Researcher: The target is an SMI1/KNR4 family protein from Hymenobacteraceae, possibly a single domain of it, and the binder is a nanobody.

Target sequence: MEILERLKNLSQPVPNPPPLPTAMDVKNAEEKLVVKFPPSYVKYQLDYSNLFFGTFEPYQLFEDGSYADLINSVKEARESGLPNHLLPFLEDNGDYFCFDLTSTPPEYEIKFWSHNGTSNEKWVNFLEWVEKCWIDEHV

Starting nanobody: QVQLQESGGGLVQAGGSLRLSCAASGNVVFIKNTGWYRQAPGKEREFVAGIGFRSTNYADSVKGRFTISRDNAKNTVYLQMNSLKPEDTAVYYCAARLLGEAPAYWGQGTQVTVSS

Backbone model:
Amino acid sequence: MEILERLKNLSQPVPNPPPLPTAMDVKNAEEKLVVKFPPSYVKYQLDYSNLFFGTFEPYQLFEDGSYADLINSVKEARESGLPNHLLPFLEDNGDYFCFDLTSTPPEYEIKFWSHNGTSNEKWVNFLEWVEKCWIDEHV
Amino acid sequence: QVQLQESGGGLVQAGGSLRLSCAASGNVVFIKNTGWYRQAPGKEREFVAGIGFRSTNYADSVKGRFTISRDNAKNTVYLQMNSLKPEDTAVYYCAARLLGEAPAYWGQGTQVTVSS
Repeated sequence: MEILERLKNLSQPVPNPPPLPTAMDVKNAEEKLVVKFPPSYVKYQLDYSNLFFGTFEPYQLFEDGSYADLINSVKEARESGLPNHLLPFLEDNGDYFCFDLTSTPPEYEIKFWSHNGTSNEKWVNFLEWVEKCWIDEHV
Repeated sequence: QVQLQESGGGLVQAGGSLRLSCAASGNVVFIKNTGWYRQAPGKEREFVAGIGFRSTNYADSVKGRFTISRDNAKNTVYLQMNSLKPEDTAVYYCAARLLGEAPAYWGQGTQVTVSS
């Protein structure tokens, strides 16, 4: 059983769920950001990014008036001081969970970055972060 | 939808302390973050402190003096305000942002007055 299927089984309905992105939306975002997304994150985006569980709301790949999108959110994060080697995929109250682009592709390590500099937490890849941080800590 | 009720405001001398509470009811399981804002007469509302799942953040003007915390069993967020200054005088509001909703929900506010 995949970790993303576990997330799906735990998810809660919301009134206006976002649509899923297309493969073209993924390609467009990669081109704009000059990055190759981790395969597990692409899978999440294509098939699971309309799911809600706990308190986390990862960025959407396209603009949707109700939800934060990745492209504009990266720009805002850079303006707030997030280093260029960290690619954020989720905001937690003005701090960020990020792919560490200096780590080993294609999956990259996950880092939590705080304006306060108080955390050195990391996860070995996106799926571990989904399991350990998103799922297990929201019980 | 959620309802937010602030409490704990009052009159205090400079250098003193107050603890504000923001009790949430309603669809509280959907709250992704809660924050404190303040508005002094004739000024715009400004961010004071916020708390998310793992994050706490503070305005520069209150860092080291104010502490935000949460008691999940009571669905209540607190603002501990120490070393208060007359410049901290304002109406303090709590606000919560919910999953899948753009507008924040606001409480009605509680007055904090710091005398010299």

Where is the site?

Modeller: It spans loops, strands and a helix, and includes acidic and aromatic side chains. All structures and outcomes here are computed, with no experimental check. Numbering is sequential along each chain, with no antibody scheme. Each step mutates the best design so far, the reference.

Researcher: The first step is E101->N in CDR3, where the glutamate has no steady contact. Is binding tightened or loosened?

Modeller: Greatly tightened, by the look of the prediction, so this becomes the reference. N101 hydrogen-bonds to the backbone of target G65 and Y67, pairs backbones with S66, and packs against S66 and Y67. A short, neutral amide probably suits this loop because it can donate hydrogen bonds as well as accept them.

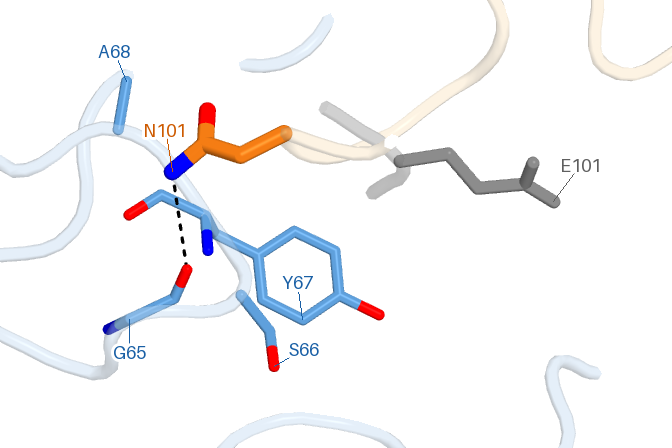
E101->N near target G65, S66 and Y67, with the old binder laid onto the new pose (old side chain gray, new orange, target blue). Each close-up shows one of several predicted models, with close polar atoms joined by dashes; the text goes by what most predictions agree on, which may be fewer bonds.

Researcher: Next come I51->K, S55->N and L99->I. I51 grazes target N93, S55 hydrogen-bonds to D92, N93 and D95, and L99 rests on F52 and E57. Is the binder improved?

Modeller: It appears not; predicted binding worsens sharply. K51 still only grazes N93 and I99 adds target V14, but N55 loses D92, and binder G50 loses its bond to N93. Asparagine may fit serine's niche poorly, though the mutations aren't separated.

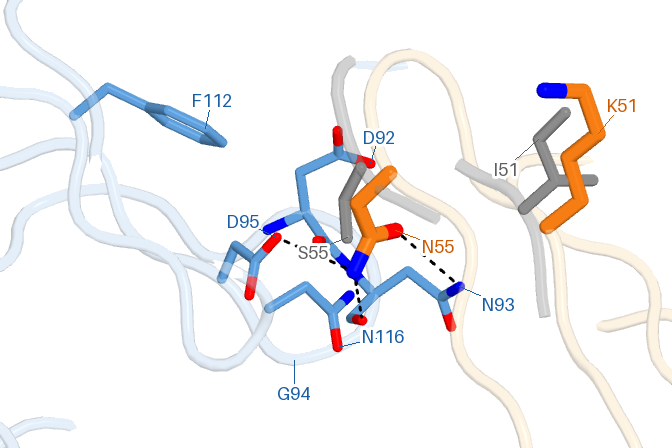
S55->N and I51->K near target D92, N93 and D95.

Researcher: How would S55->H alone, replacing that same hydrogen-bonding serine, change the interaction?

Modeller: It would weaken it greatly, the model suggests. H55 reaches target F112 and E121 but gives up D92 and D95, and other binder residues lose contacts too. The ring seems too large for the spot the hydroxyl fills.

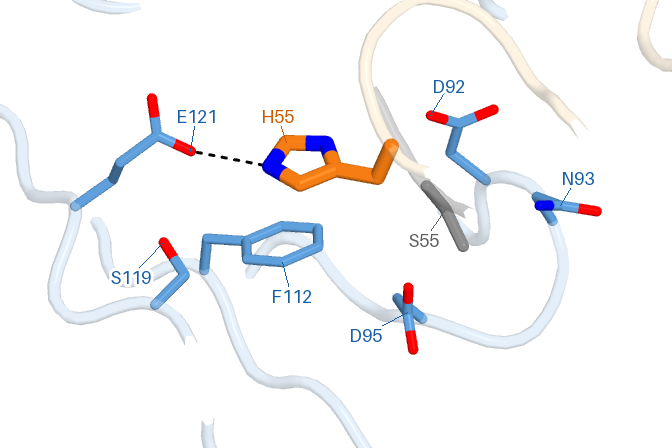
S55->H near target D92, D95, F112 and E121.

Researcher: Take F53->I, G100->R and N101->E. Binder F53 packs against target F56, E137 and H138, G100's backbone bonds to E57, and N101 holds the S66 loop. How does this variant compare?

Modeller: It is predicted to bind far more weakly than the reference, with no reliable placement. Undoing the first step probably hurts, but the blame can't be divided.

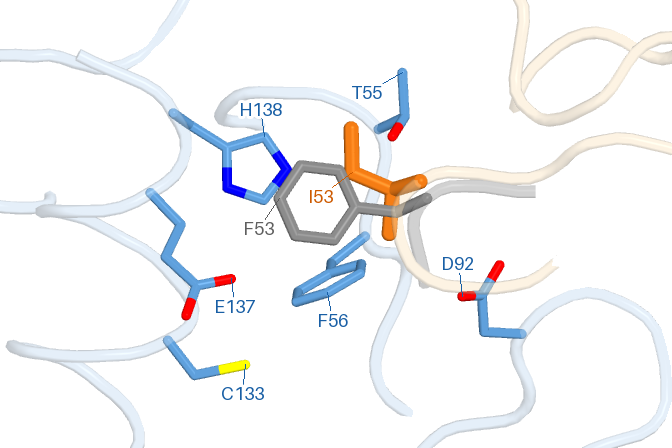
F53->I near target F56, E137 and H138.

Researcher: Now N101->E, replacing that loop contact, with A104->F, where alanine has no steady partner. Keep, cut, or indifferent?

Modeller: Cut; predicted binding falls steeply and the pose is uncertain. The starting design docks with E101, so the bulky phenylalanine may add trouble of its own.

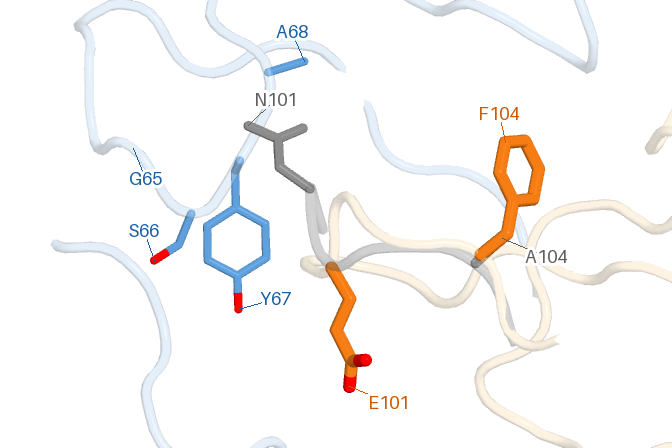
N101->E and A104->F near target G65, S66 and Y67, with the variant laid onto the earlier pose.

Researcher: G52 in CDR2 only brushes target D92 and N93. Does G52->R tighten or loosen binding?

Modeller: It looks much looser in the prediction, with no dependable pose. Despite the nearby acid, there may be no room for a side chain, or the loop may need glycine's flexibility.

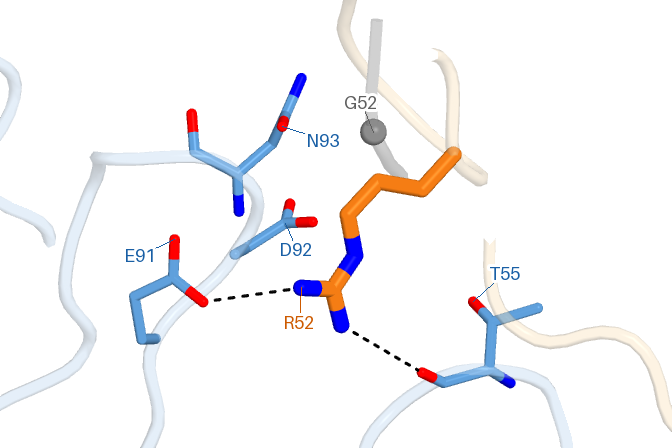
G52->R near target D92 and N93.

Researcher: Consider F53->G, N57->K and N101->E. Binder F53 meets target F56, E137 and H138, N57 hydrogen-bonds to N93 and N116, and N101 meets the S66 loop. Is that an improvement?

Modeller: Apparently not; computed binding worsens. G53 keeps only its backbone bond to target D92, while K57 and E101 make just glancing contacts. Each loss plausibly costs something, though the contacts don't explain why this drop is milder than the others involving E101.

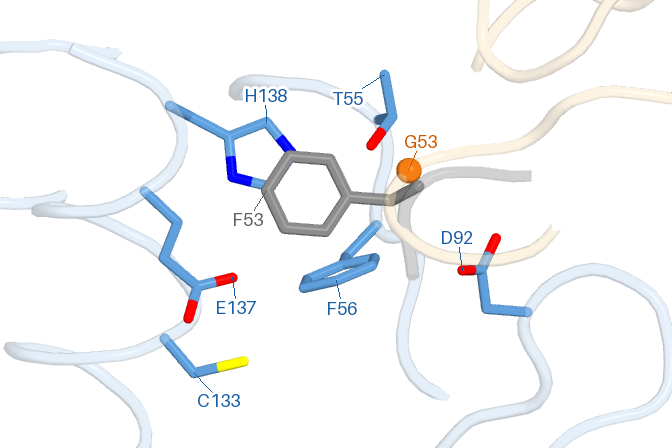
F53->G near target F56, D92, E137 and H138.

Researcher: N33 in CDR1 leans on target N93, and N57 bonds to N93 and N116. What would N33->Y with N57->V do?

Modeller: They would be expected to weaken binding greatly. Both new residues pack against N93, but valine's side chain can't hydrogen-bond, and binder S55 loses its bond to D95. The pair seems to disturb the polar network.

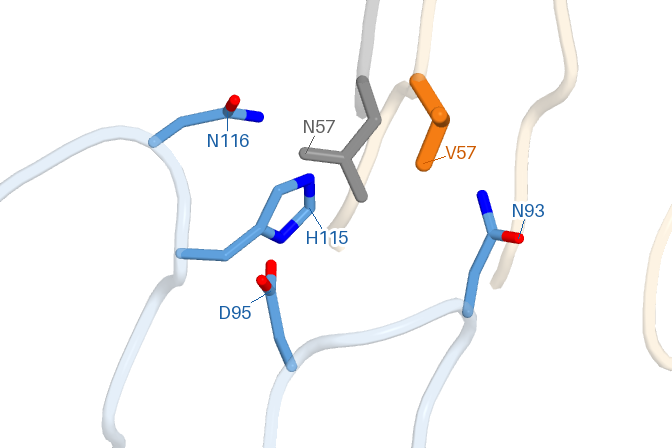
N57->V near target N93, D95 and N116.

Researcher: Then N57->S, G100->R and N101->E, at the residues that hold target N93 and N116, E57, and the S66 loop, respectively. How does that bind?

Modeller: Far more weakly than the reference, as modelled, and without a trustworthy pose. Altering several hydrogen-bonding positions together may be too disruptive; serine's own effect is unknown.

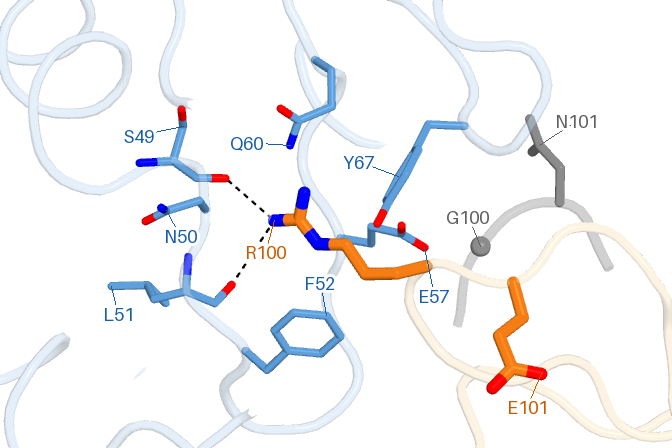
G100->R and N101->E near target F52, E57 and Y67.

Researcher: Give me a call on F53->H with R54->K. Binder F53 lies against target F56, E137 and H138, while R54 packs on F97 and F112 and forms salt bridges with E121 and E137.

Modeller: Keep; predicted binding improves, and both enter the reference. H53 retains the ring packing and adds hydrogen bonds to E137 and H138. K54 retains the salt bridges and also packs against E121, W123 and C133. A polar ring and a slimmer cation probably suit this acidic, aromatic patch, though either could account for the gain.

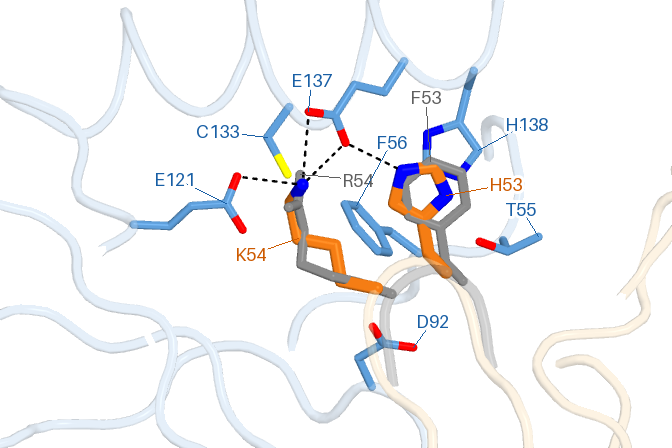
R54->K and F53->H near target F56, E121, C133, E137 and H138.

Researcher: Next are I31->K, G52->I and K54->R. I31 skims target T55, G52 skims D92 and N93, and K54 has the contacts you just described. Tighter or looser?

Modeller: Much looser, judging by the prediction, and no pose is convincing. Earlier designs accommodate R54, and G52 has already resisted replacement, so I suspect G52->I, without proof.

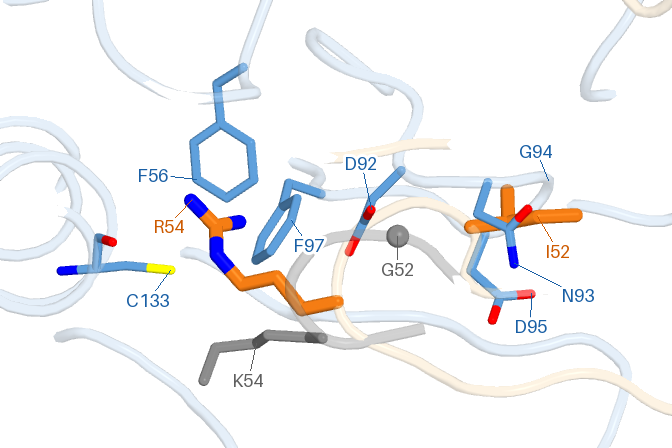
K54->R and G52->I near target D92, N93 and F97, with the variant laid onto the earlier pose.

Researcher: Is the binder improved by I31->S, L99->K and G100->H? I31 is barely at target T55, L99 packs against F52 and E57, and G100 bonds to E57.

Modeller: It seems not; predicted binding is far worse and the placement unresolved. A charge against target F52 could be costly, as could a ring replacing glycine.

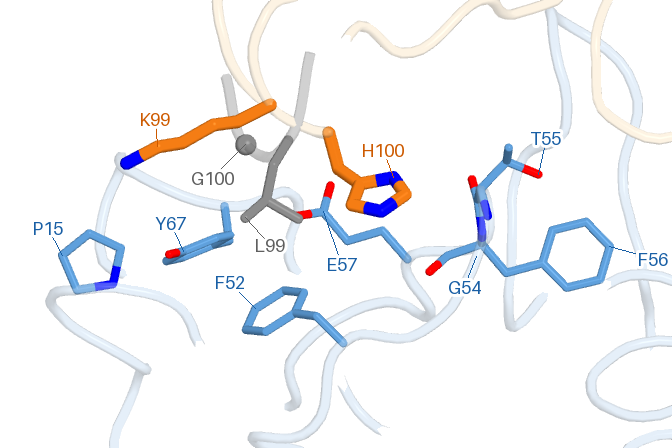
G100->H and L99->K near target F52, E57 and Y67, with the variant laid onto the earlier pose.

Researcher: How would G100->T with N101->V change things, given that those residues bond to target E57 and the S66 loop?

Modeller: They would weaken the modelled interaction considerably. T100 merely brushes E57 and Y67, and V101 only packs against S66, so both lose their hydrogen bonds. Branched side chains may distort CDR3, since L99 also leaves target F52.

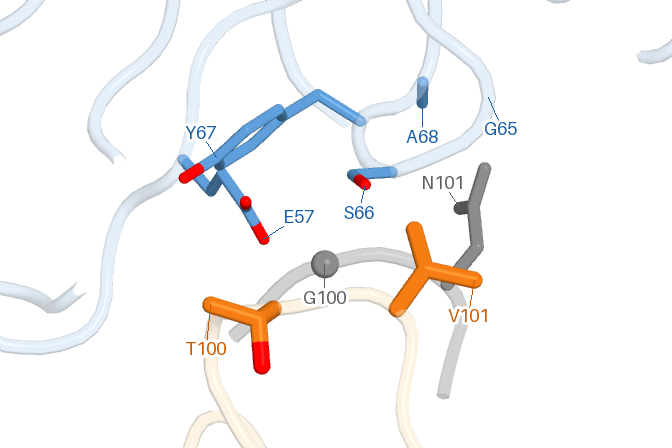
N101->V and G100->T near target E57, S66 and Y67.

Researcher: Compare F30->V, K32->T and L99->Y with the reference. F30 grazes target P13 and V14, K32 forms a salt bridge with E57, and L99 sits on F52 and E57.

Modeller: This variant is predicted to bind much more weakly. Y99 packs against target V14, P15, F52 and Y67, but V30 and T32 hardly touch anything. The lost salt bridge is a plausible cause, though it isn't isolated.

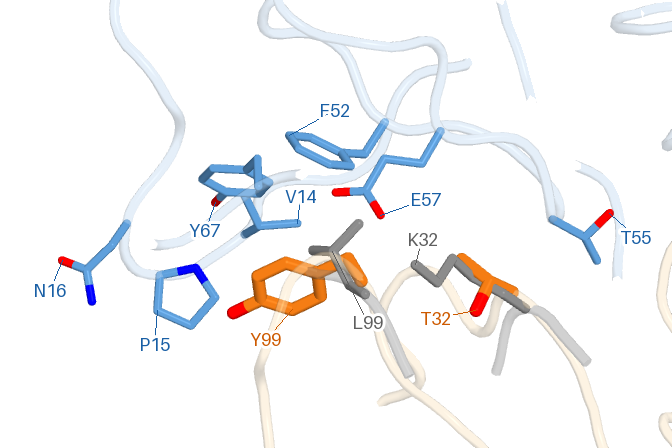
L99->Y and K32->T near target V14, P15, F52, E57 and Y67.

Researcher: What is your call on I51->Q, where the isoleucine scarcely reaches target N93?

Modeller: Indifferent; predicted binding is about flat, so the reference keeps I51. Glutamine is just as peripheral, and a new hydrogen bond from binder N57 to target D95 brings no evident gain.

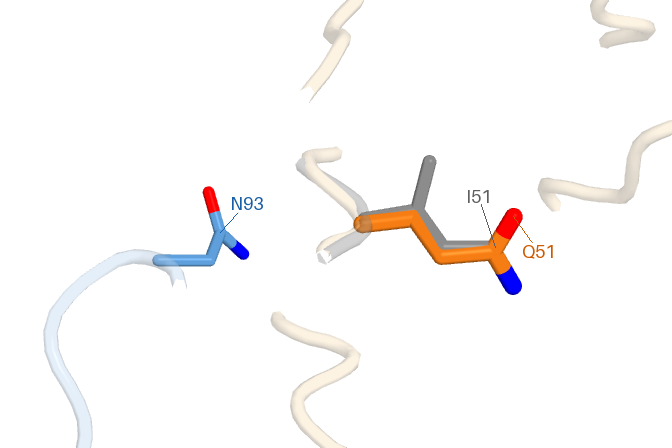
I51->Q near target N93.

Researcher: Does G52->P, again at the glycine beside target D92 and N93, tighten or loosen binding?

Modeller: The prediction has it greatly loosened, with no credible pose. As with arginine and isoleucine, added bulk or a restricted backbone may keep CDR2 from seating.

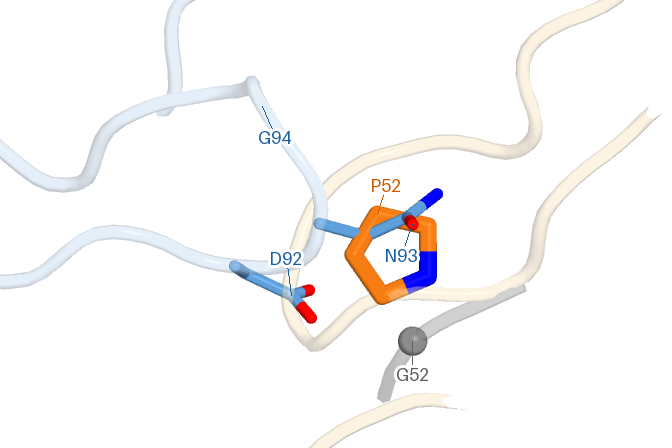
G52->P near target D92, N93 and G94, with the variant laid onto the earlier pose.

Researcher: Now F30->S, I51->Q and L99->W. F30 lightly touches target P13 and V14, I51 lightly touches N93, and L99 packs against F52 and E57. Is the binder improved?

Modeller: It appears so in the prediction, and all three are kept. S30 has no steady contact and Q51 stays peripheral. W99 spreads over target Q12, V14, F52 and F53 and hydrogen-bonds to the backbone of G54. An indole offers both a broad face and a donor, which could explain the gain, but its effect isn't separated from that of F30->S.

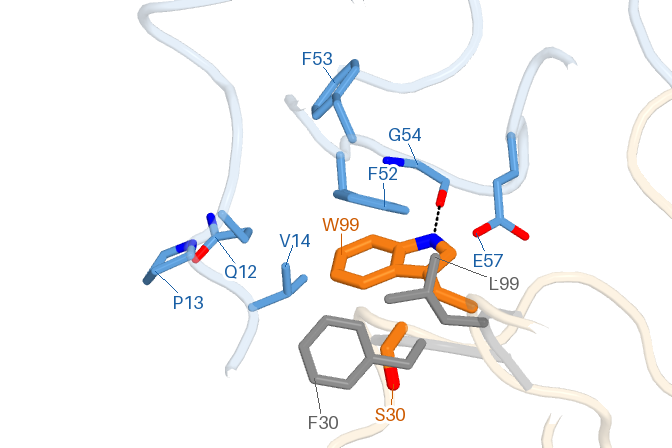
L99->W and F30->S near target Q12, V14, F52, F53 and G54.

Researcher: Which design is best overall?

Modeller: That one, carrying F30->S, I51->Q, F53->H, R54->K, L99->W and E101->N. Its modelled interface is confident, and it is predicted to bind far better than the start.

Final nanobody: QVQLQESGGGLVQAGGSLRLSCAASGNVVSIKNTGWYRQAPGKEREFVAGQGHKSTNYADSVKGRFTISRDNAKNTVYLQMNSLKPEDTAVYYCAARLWGNAPAYWGQGTQVTVSS

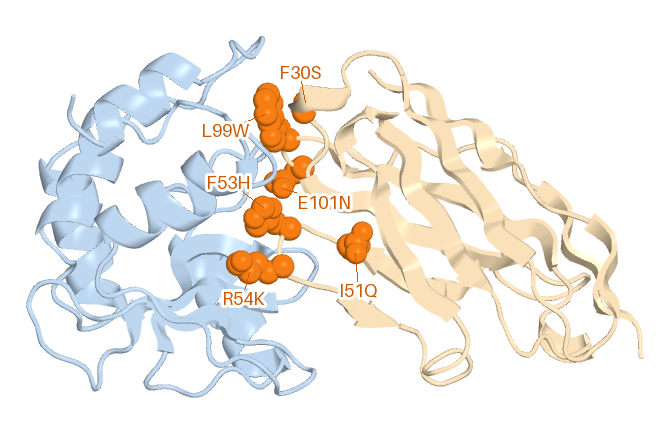
The final complex, with the target pale blue, the binder pale orange and side chains that differ from the start as orange spheres.

Researcher: So what does this target want from a binder?

Modeller: In CDR2, the predictions favor glycine at 52 and small polar residues, S55 and N57, around target D92, N93 and D95. They favor a polar ring at 53 and a cation at 54, facing target E121, E137 and the nearby aromatics.

In CDR3, the best design has tryptophan at 99 over target V14 and F52, glycine at 100 beside E57, and a neutral amide at 101 for the backbone of G65 to Y67. Binder K32 in CDR1 pairs with target E57.

The predictions disfavor replacing G52, enlarging S55 and putting glutamate at 101. Losing K32, N57 or G100 also looks risky, though those mutations only appear in combinations. Extra packing doesn't seem to repay lost hydrogen bonds and salt bridges.